The target is thiosulfate sulfurtransferase GlpE from Roseburia: MAFYTIYPRDIQNICFQKRVRVVDIREPQEYRKYHYPGAVNIPYSDEDSWCCRFSKYRPLLLYCEYGSTSLLAARKLGKEGYEVYTVIGGANAMQEQLRR

The starting nanobody, numbered sequentially rather than by an antibody scheme, is: QVQLVESGGGVVQPGRSLRLSCAASGFVDLINILGWYRQAPGKQRELVASIWRRSGSTNYADSVKGRFTISRDNSKNTMYLQMNSLKPEDTAVYYCATLVVGGYDIDSYWGQGTQVTVSS

In silico complex, binder last:
Amino acid sequence: MAFYTIYPRDIQNICFQKRVRVVDIREPQEYRKYHYPGAVNIPYSDEDSWCCRFSKYRPLLLYCEYGSTSLLAARKLGKEGYEVYTVIGGANAMQEQLRR
Amino acid sequence: QVQLVESGGGVVQPGRSLRLSCAASGFVDLINILGWYRQAPGKQRELVASIWRRSGSTNYADSVKGRFTISRDNSKNTMYLQMNSLKPEDTAVYYCATLVVGGYDIDSYWGQGTQVTVSS
Repeated sequence: MAFYTIYPRDIQNICFQKRVRVVDIREPQEYRKYHYPGAVNIPYSDEDSWCCRFSKYRPLLLYCEYGSTSLLAARKLGKEGYEVYTVIGGANAMQEQLRR
Repeated sequence: QVQLVESGGGVVQPGRSLRLSCAASGFVDLINILGWYRQAPGKQRELVASIWRRSGSTNYADSVKGRFTISRDNSKNTMYLQMNSLKPEDTAVYYCATLVVGGYDIDSYWGQGTQVTVSS
């Protein structure tokens, strides 16, 4: 099963077309400063049990601060059969888009 | 929980303008983003423009930048799409859509669509 990389501007389109679960995998202090509306905070862990926190019946849209951790997480979840989107540039890029 | 009604579609010649309206009712306070989609015959539905309800920040498809303008009037719970310099490739059914956020659920609601036809 595949994962997909998307740009911040594509998040809206995915949310309009699919009932995704938006997941912020950063630490809670970063989530409290800013997060995408409706995002749940599930901080990333190297433990195999981290993947068990997610239902396979809803597509997942993951982001971290700069995109690298969420890419690794999306690859791991994709191997486990999840439909997963990861945001290029992470929360940093997402916030930069809003300032324009 | 959110009802959307589009209006303003029609048949126009190339180069002319149309203004679409979308009136929202129901639990409108939970609307985060409003948007316009379009679907031409034989093509996939595509995002045309979107606007954040509170901030007014906008996003446009590259094919409509500079020609189309999305706006909203929060006091009337209405969104608009001003379509200038219309081209035959703009011919499509235009749909009003919203994203509603309740807790950790992000749900979309859609209107029934309004036809825009640009032909000589």

All structures and effects on binding described here are computational predictions, not experimental measurements.

## Variant 1: Tyr104Phe/Ile106Val

The starting nanobody is the first template. In its CDR3, Tyr104 rests on target Ala39 and Val40, and Ile106 on target Cys15, Val22 and Gly38. Tyr104Phe/Ile106Val is predicted to be strongly deleterious. No reliable complex emerges, and the loss of a hydroxyl cannot be separated from that of a methyl group.

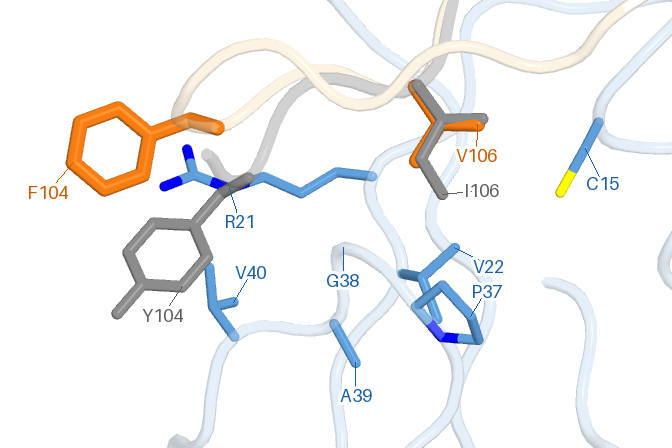
Tyr104Phe/Ile106Val near target Cys15, Val22 and Val40, with old side chains gray, new ones orange and target residues blue. Only one of the repeated predictions is pictured each time, with dashes for its possible hydrogen bonds; the discussion ignores those that don't recur across predictions.

## Variant 2: Val101Phe

Val101Phe enlarges a CDR3 residue that lies against target Pro37. The prediction is strongly deleterious, with no dependable binding geometry. The ring may be too large for the space that valine occupies.

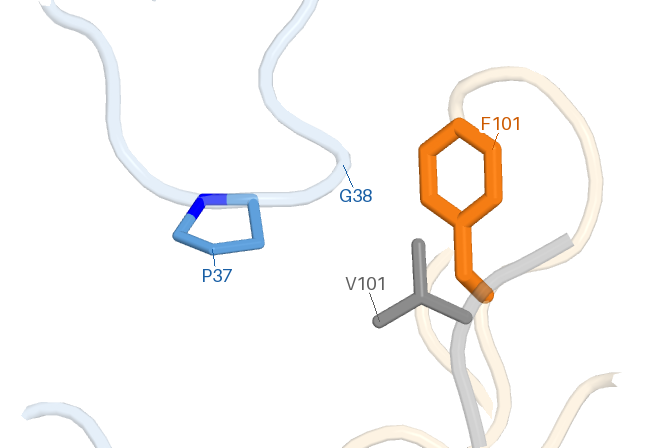
Val101Phe beside target Pro37 and Gly38.

## Variant 3: Val100Thr/Asp105Glu

In CDR3, Val100 has no stable target contact, whereas Asp105 forms salt bridges with target Arg19 and Arg58. Val100Thr/Asp105Glu is predicted to be beneficial and becomes the template. Thr100 also lacks a stable partner, while Glu105 pairs with target Arg21 and Arg58. The longer acid may reach this arginine cluster more comfortably, although neither mutation is tested alone.

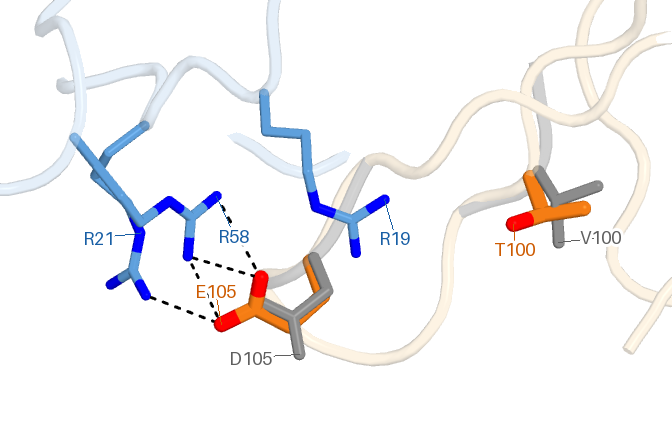
Val100Thr/Asp105Glu with target Arg19, Arg21 and Arg58.

## Variant 4: Asp107His

Asp107His replaces the CDR3 acid that forms a salt bridge with target Arg19. It is predicted to be highly deleterious. His107 still lies against that arginine and hydrogen-bonds to it, and nanobody Tyr37, Leu99 and Ile106 even gain packing. The contacts alone do not explain the penalty; a bulky ring may sit poorly beside the arginine.

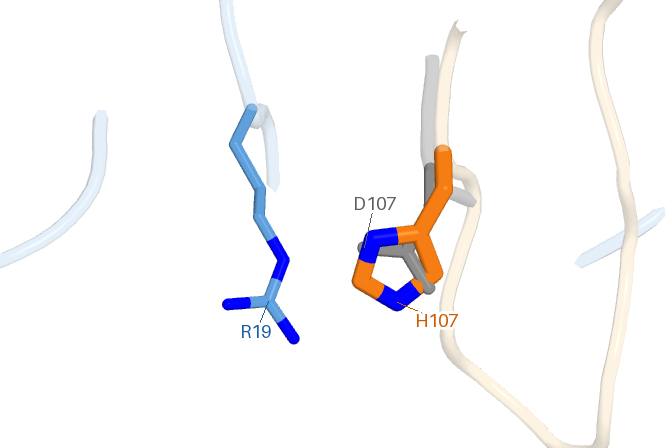
Asp107His beside target Arg19.

## Variant 5: Thr100Val/Tyr104Asp

Thr100Val/Tyr104Asp restores valine at a position without stable contacts and replaces the ring covering target Ala39 and Val40. A strongly deleterious effect is predicted. Val100 remains unengaged and Asp104 only grazes target Arg21, Gly38 and Val40, although nanobody Ile106 gains target Tyr36. Lost aromatic packing is a plausible cause, but the reversion may contribute.

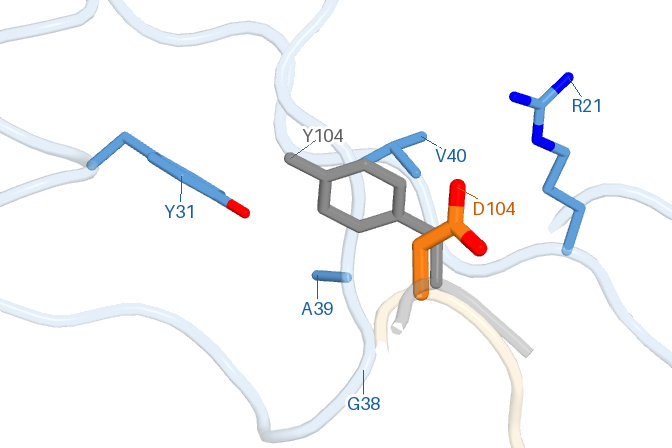
Tyr104Asp near target Arg21, Gly38, Ala39 and Val40.

## Variant 6: Leu99Met/Tyr104Gln

Nanobody Leu99 contacts target Cys15 and Phe16, while Tyr104 meets target Ala39 and Val40. Together, Leu99Met/Tyr104Gln is predicted to be severely deleterious. The nanobody cannot be placed reliably. Substituting flexible chains for a branched one and a ring may loosen both patches.

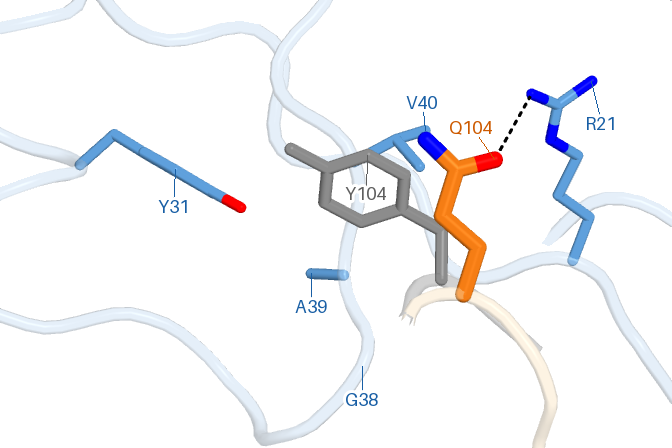
Tyr104Gln near target Tyr31, Ala39 and Val40.

## Variant 7: Leu99Trp

Leu99Trp changes only the leucine lying on target Cys15 and Phe16. The mutation is predicted to be strongly deleterious and yields no trustworthy complex. The indole probably needs more room than this face of the target helix offers.

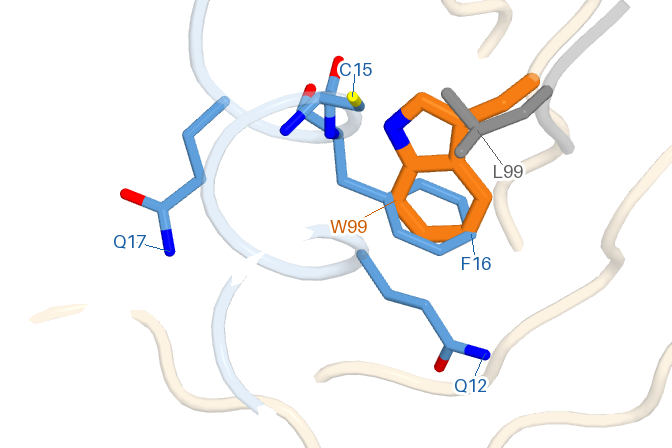
Leu99Trp, overlaid on the template's pose, near target Cys15 and Phe16.

## Variant 8: Ile33His/Thr98Tyr

Ile33 in CDR1 sits against target Gln12 and Phe16, and Thr98 in CDR3 just brushes the latter. For Ile33His/Thr98Tyr, the predicted effect is highly deleterious. The binding mode is left uncertain; added polarity, added bulk or both may disturb packing around the phenylalanine.

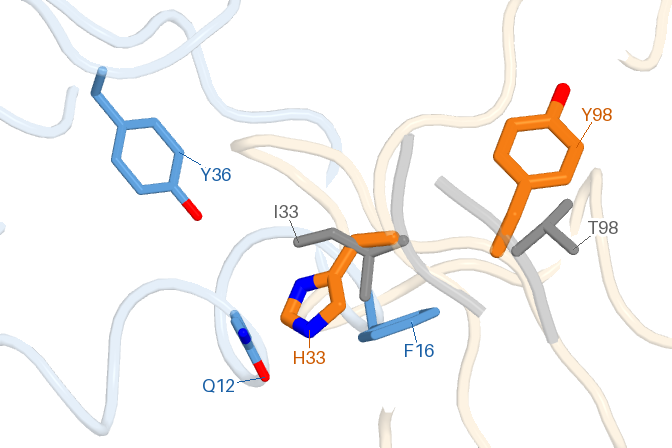
Ile33His/Thr98Tyr, overlaid on the template's pose, with target Gln12, Phe16 and Tyr36.

## Variant 9: Asp107Thr

Asp107Thr puts a small, uncharged residue in place of the acid paired with target Arg19. The change is predicted to be roughly neutral, and the template keeps aspartate. Thr107 scarcely reaches the arginine, while nanobody Ile106 gains target Tyr36. The salt bridge thus appears dispensable, suggesting that histidine's penalty arises from something other than lost negative charge.

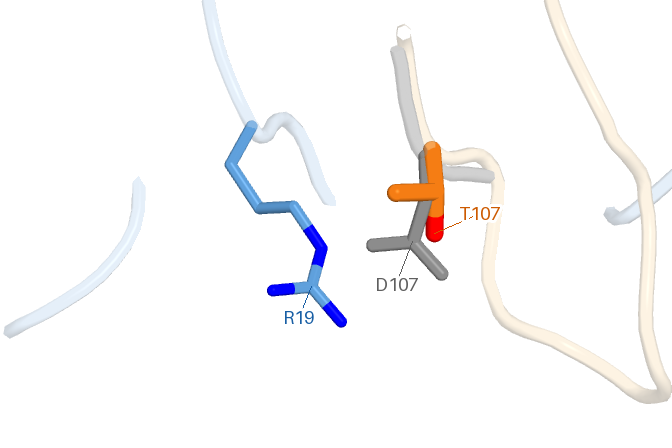
Asp107Thr beside target Arg19.

## Variant 10: Ile33Val

Ile33Val trims a methyl group from the residue touching target Gln12 and Phe16. Predicted to be beneficial, it is carried into the template. Val33 keeps the phenylalanine contact and gives up the glutamine. The shorter chain may relieve crowding against the helix, so fewer contacts need not mean a poorer fit.

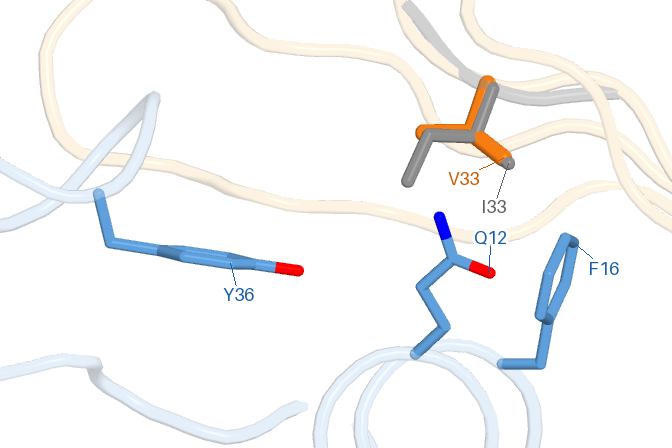
Ile33Val with target Gln12, Phe16 and Tyr36.

## Variant 11: Val33Ile/Gly103Tyr

Nanobody Val33 rests on target Phe16, and Gly103 in CDR3 lightly touches target Gly38. Val33Ile/Gly103Tyr is predicted to be strongly deleterious. Ile33 regains target Gln12, but Tyr103 finds no stable partner. Target Tyr36 trades contact with nanobody Trp52 for Ile106, and Glu105 loses a salt bridge that the current template makes to target Arg19. The reversion undoes a benefit, and replacing glycine may also distort the loop.

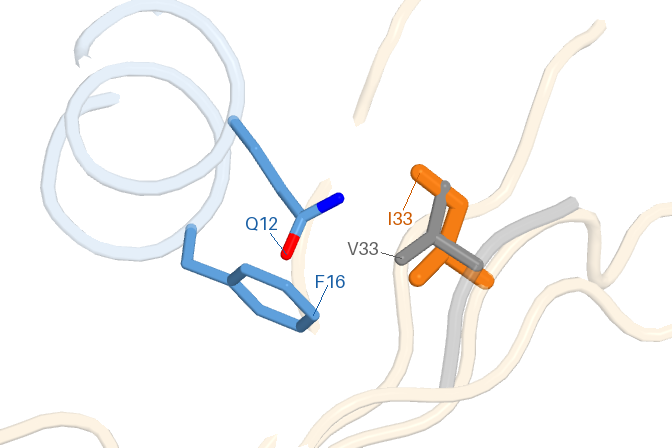
Val33Ile beside target Gln12 and Phe16.

## Variant 12: Ser50Pro/Asp107Pro

Ser50 in CDR2 hydrogen-bonds to target Gln12, and Asp107 pairs with target Arg19. A severely deleterious outcome is predicted for Ser50Pro/Asp107Pro, with no well-defined complex. Proline can make neither side-chain interaction and restricts the backbone, so either mutation could be responsible.

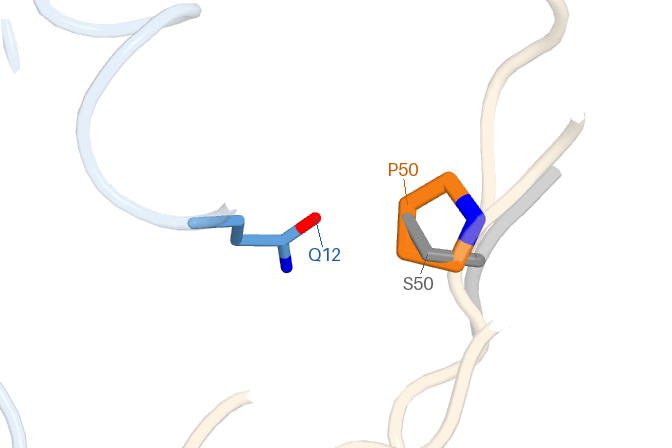
Ser50Pro, overlaid on the template's pose, beside target Gln12.

## Variant 13: Leu99Arg/Val101Asn

Leu99Arg/Val101Asn alters the leucine on target Cys15 and Phe16 and the valine on target Pro37. The pair is predicted to be highly deleterious. No convincing arrangement results, perhaps because charged or polar groups would shed water against these nonpolar surfaces without compensation.

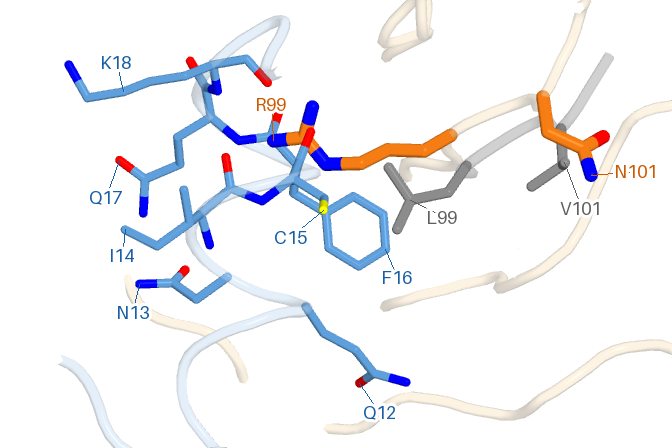
Leu99Arg/Val101Asn, overlaid on the template's pose, with target residues Gln12 through Lys18.

## Variant 14: Gly103Asn/Ile106Thr

Nanobody Gly103 skims target Gly38, while Ile106 nestles among target Cys15, Val22 and Gly38. The prediction for Gly103Asn/Ile106Thr is strongly deleterious, and the new contacts cannot be assigned. Threonine may be too small and polar for this patch, and asparagine may restrict the loop.

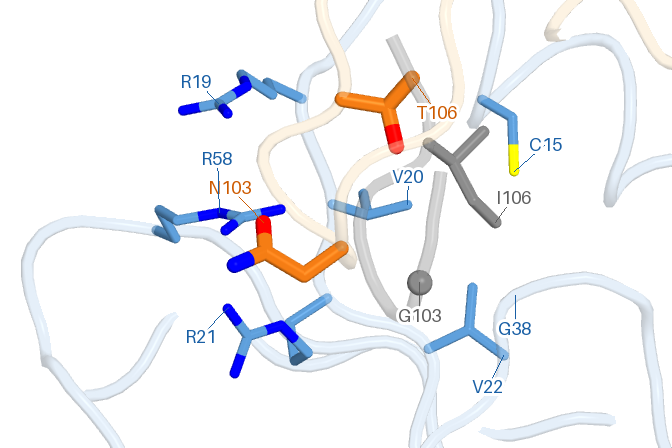
Gly103Asn/Ile106Thr, overlaid on the template's pose, near target Cys15, Val22 and Gly38.

## Variant 15: Asn32Pro

Asn32Pro affects a CDR1 residue in only marginal contact with target Pro37. It is predicted to be severely deleterious, leaving the nanobody without a reliable placement. So slight a contact hardly explains this; proline more likely disrupts the CDR1 backbone.

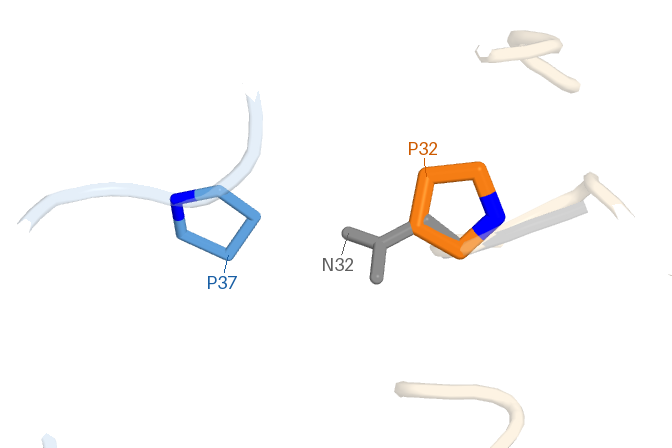
Asn32Pro, overlaid on the template's pose, beside target Pro37.

## Variant 16: Asn32Thr/Ser57Gly

Nanobody Asn32 grazes target Pro37, and Ser57 in CDR2 has no lasting target contact. Asn32Thr/Ser57Gly is predicted to be beneficial, and both mutations enter the template. Neither new residue steadily engages the target, but nanobody Trp52 gains target Gln97 and Val101 gains target Gly38. The effect seems indirect, perhaps a resettling of the loops, and cannot be assigned to either mutation.

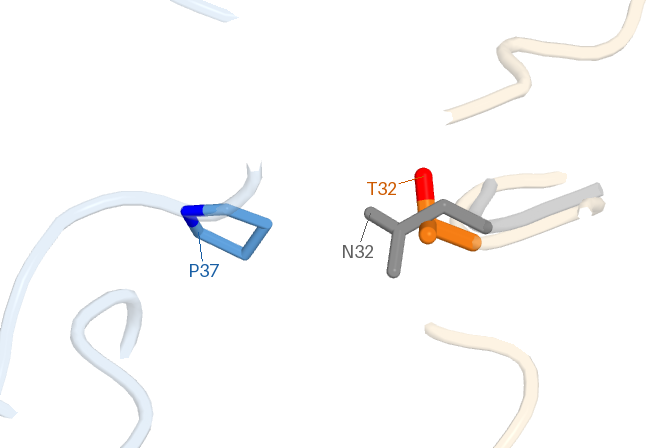
Asn32Thr beside target Pro37.

## Variant 17: Val101Phe

Val101Phe recurs on a template in which the valine touches target Pro37 and Gly38. Again it is predicted to be strongly deleterious. Phe101 contacts target Tyr36 and Pro37 but not Gly38; nanobody Tyr37 gains target Gln17, and Glu105 loses its salt bridge to target Arg21. Accommodating the ring may displace CDR3.

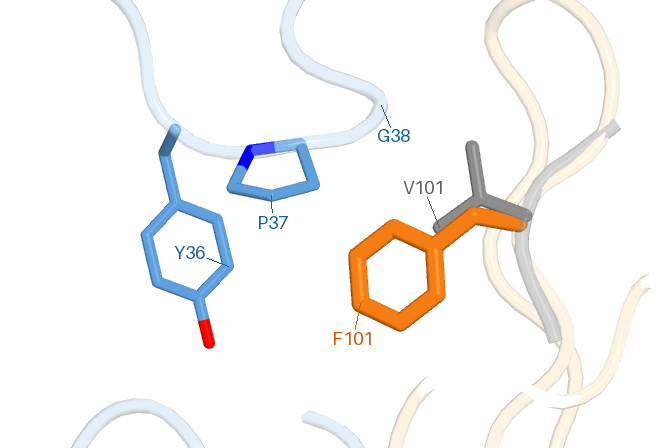
Val101Phe with target Tyr36, Pro37 and Gly38.

## Variant 18: Trp52Ile

Trp52 in CDR2 spans target Tyr36, Pro37 and Gln97. Trp52Ile is predicted to be deleterious. Ile52 makes no stable contact, and nanobody Val101 loses target Gly38. Hydrophobicity alone appears insufficient without the reach of the indole.

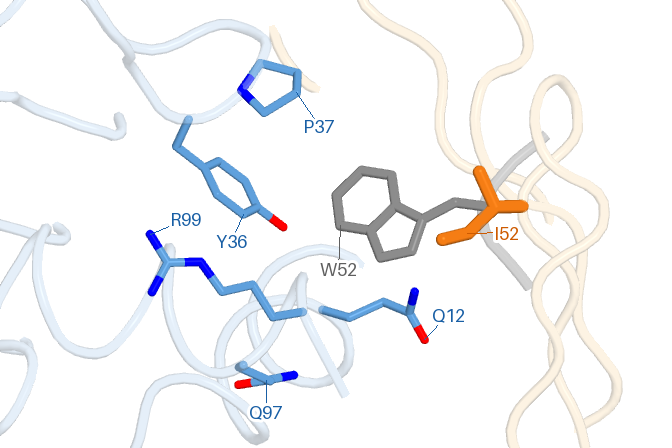
Trp52Ile near target Tyr36, Pro37 and Gln97.

## Variant 19: Trp52Ser/Asp107Asn

Trp52Ser/Asp107Asn removes the same indole from target Tyr36, Pro37 and Gln97, and neutralizes the acid paired with target Arg19. The predicted effect is deleterious. Ser52 has no steady partner, Asn107 hydrogen-bonds to the arginine, and nanobody Val101 again loses target Gly38. Given the single mutations at these positions, the missing tryptophan is the likelier cause.

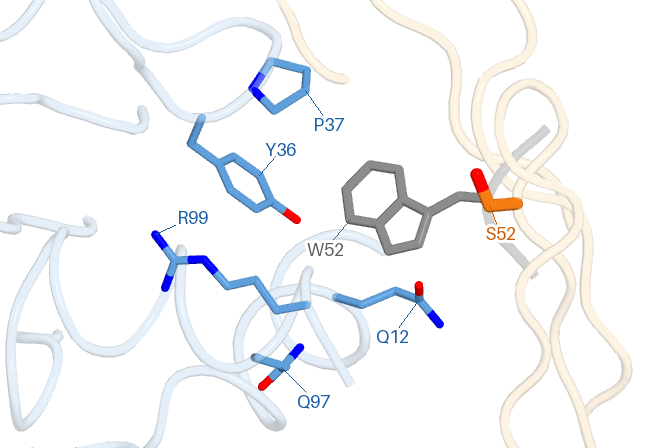
Trp52Ser near target Tyr36, Pro37 and Gln97.

## The final design and the target's preferences

The best design is variant 16, which carries Asn32Thr/Ile33Val/Ser57Gly/Val100Thr/Asp105Glu. Relative to the start, these mutations together are predicted to be strongly beneficial, and the interface is modelled with confidence. Its sequence is: QVQLVESGGGVVQPGRSLRLSCAASGFVDLITVLGWYRQAPGKQRELVASIWRRSGGTNYADSVKGRFTISRDNSKNTMYLQMNSLKPEDTAVYYCATLTVGGYEIDSYWGQGTQVTVSS

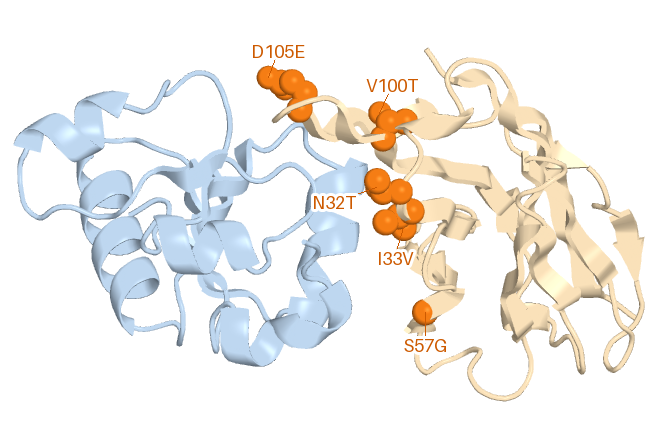
The final complex, with the target pale blue, the nanobody pale orange and side chains that differ from the start as orange spheres.

The predictions favor a close-fitting, largely nonpolar surround for target Phe16, supplied by nanobody Val33, Tyr37, Ala97, Leu99, Ser108 and Trp110. Valine is preferred to isoleucine at position 33, and no variant replacing Leu99 is tolerated. Nanobody Tyr37, Ser50 and Ser108 add hydrogen bonds to target Asn13, Gln12 and the Phe16 backbone, respectively, though none is tested in isolation.

Along target Tyr36 to Val40, the favored nanobody has a broad aromatic at 52 and a compact hydrophobe at 101. Paired mutations also support keeping Tyr104, Ile106 and Gly103. Target Arg19, Arg21 and Arg58 are all met by nanobody Glu105 in the final model, whereas position 107 accepts aspartate or threonine about equally.

The predictions argue against large rings at nanobody positions 99, 101 and 107, proline at 32, and smaller residues at 52. Less directly, they disfavor polar replacements for the packing residues of CDR3. Overall, they favor preserving the hydrophobic contacts and making small adjustments around them.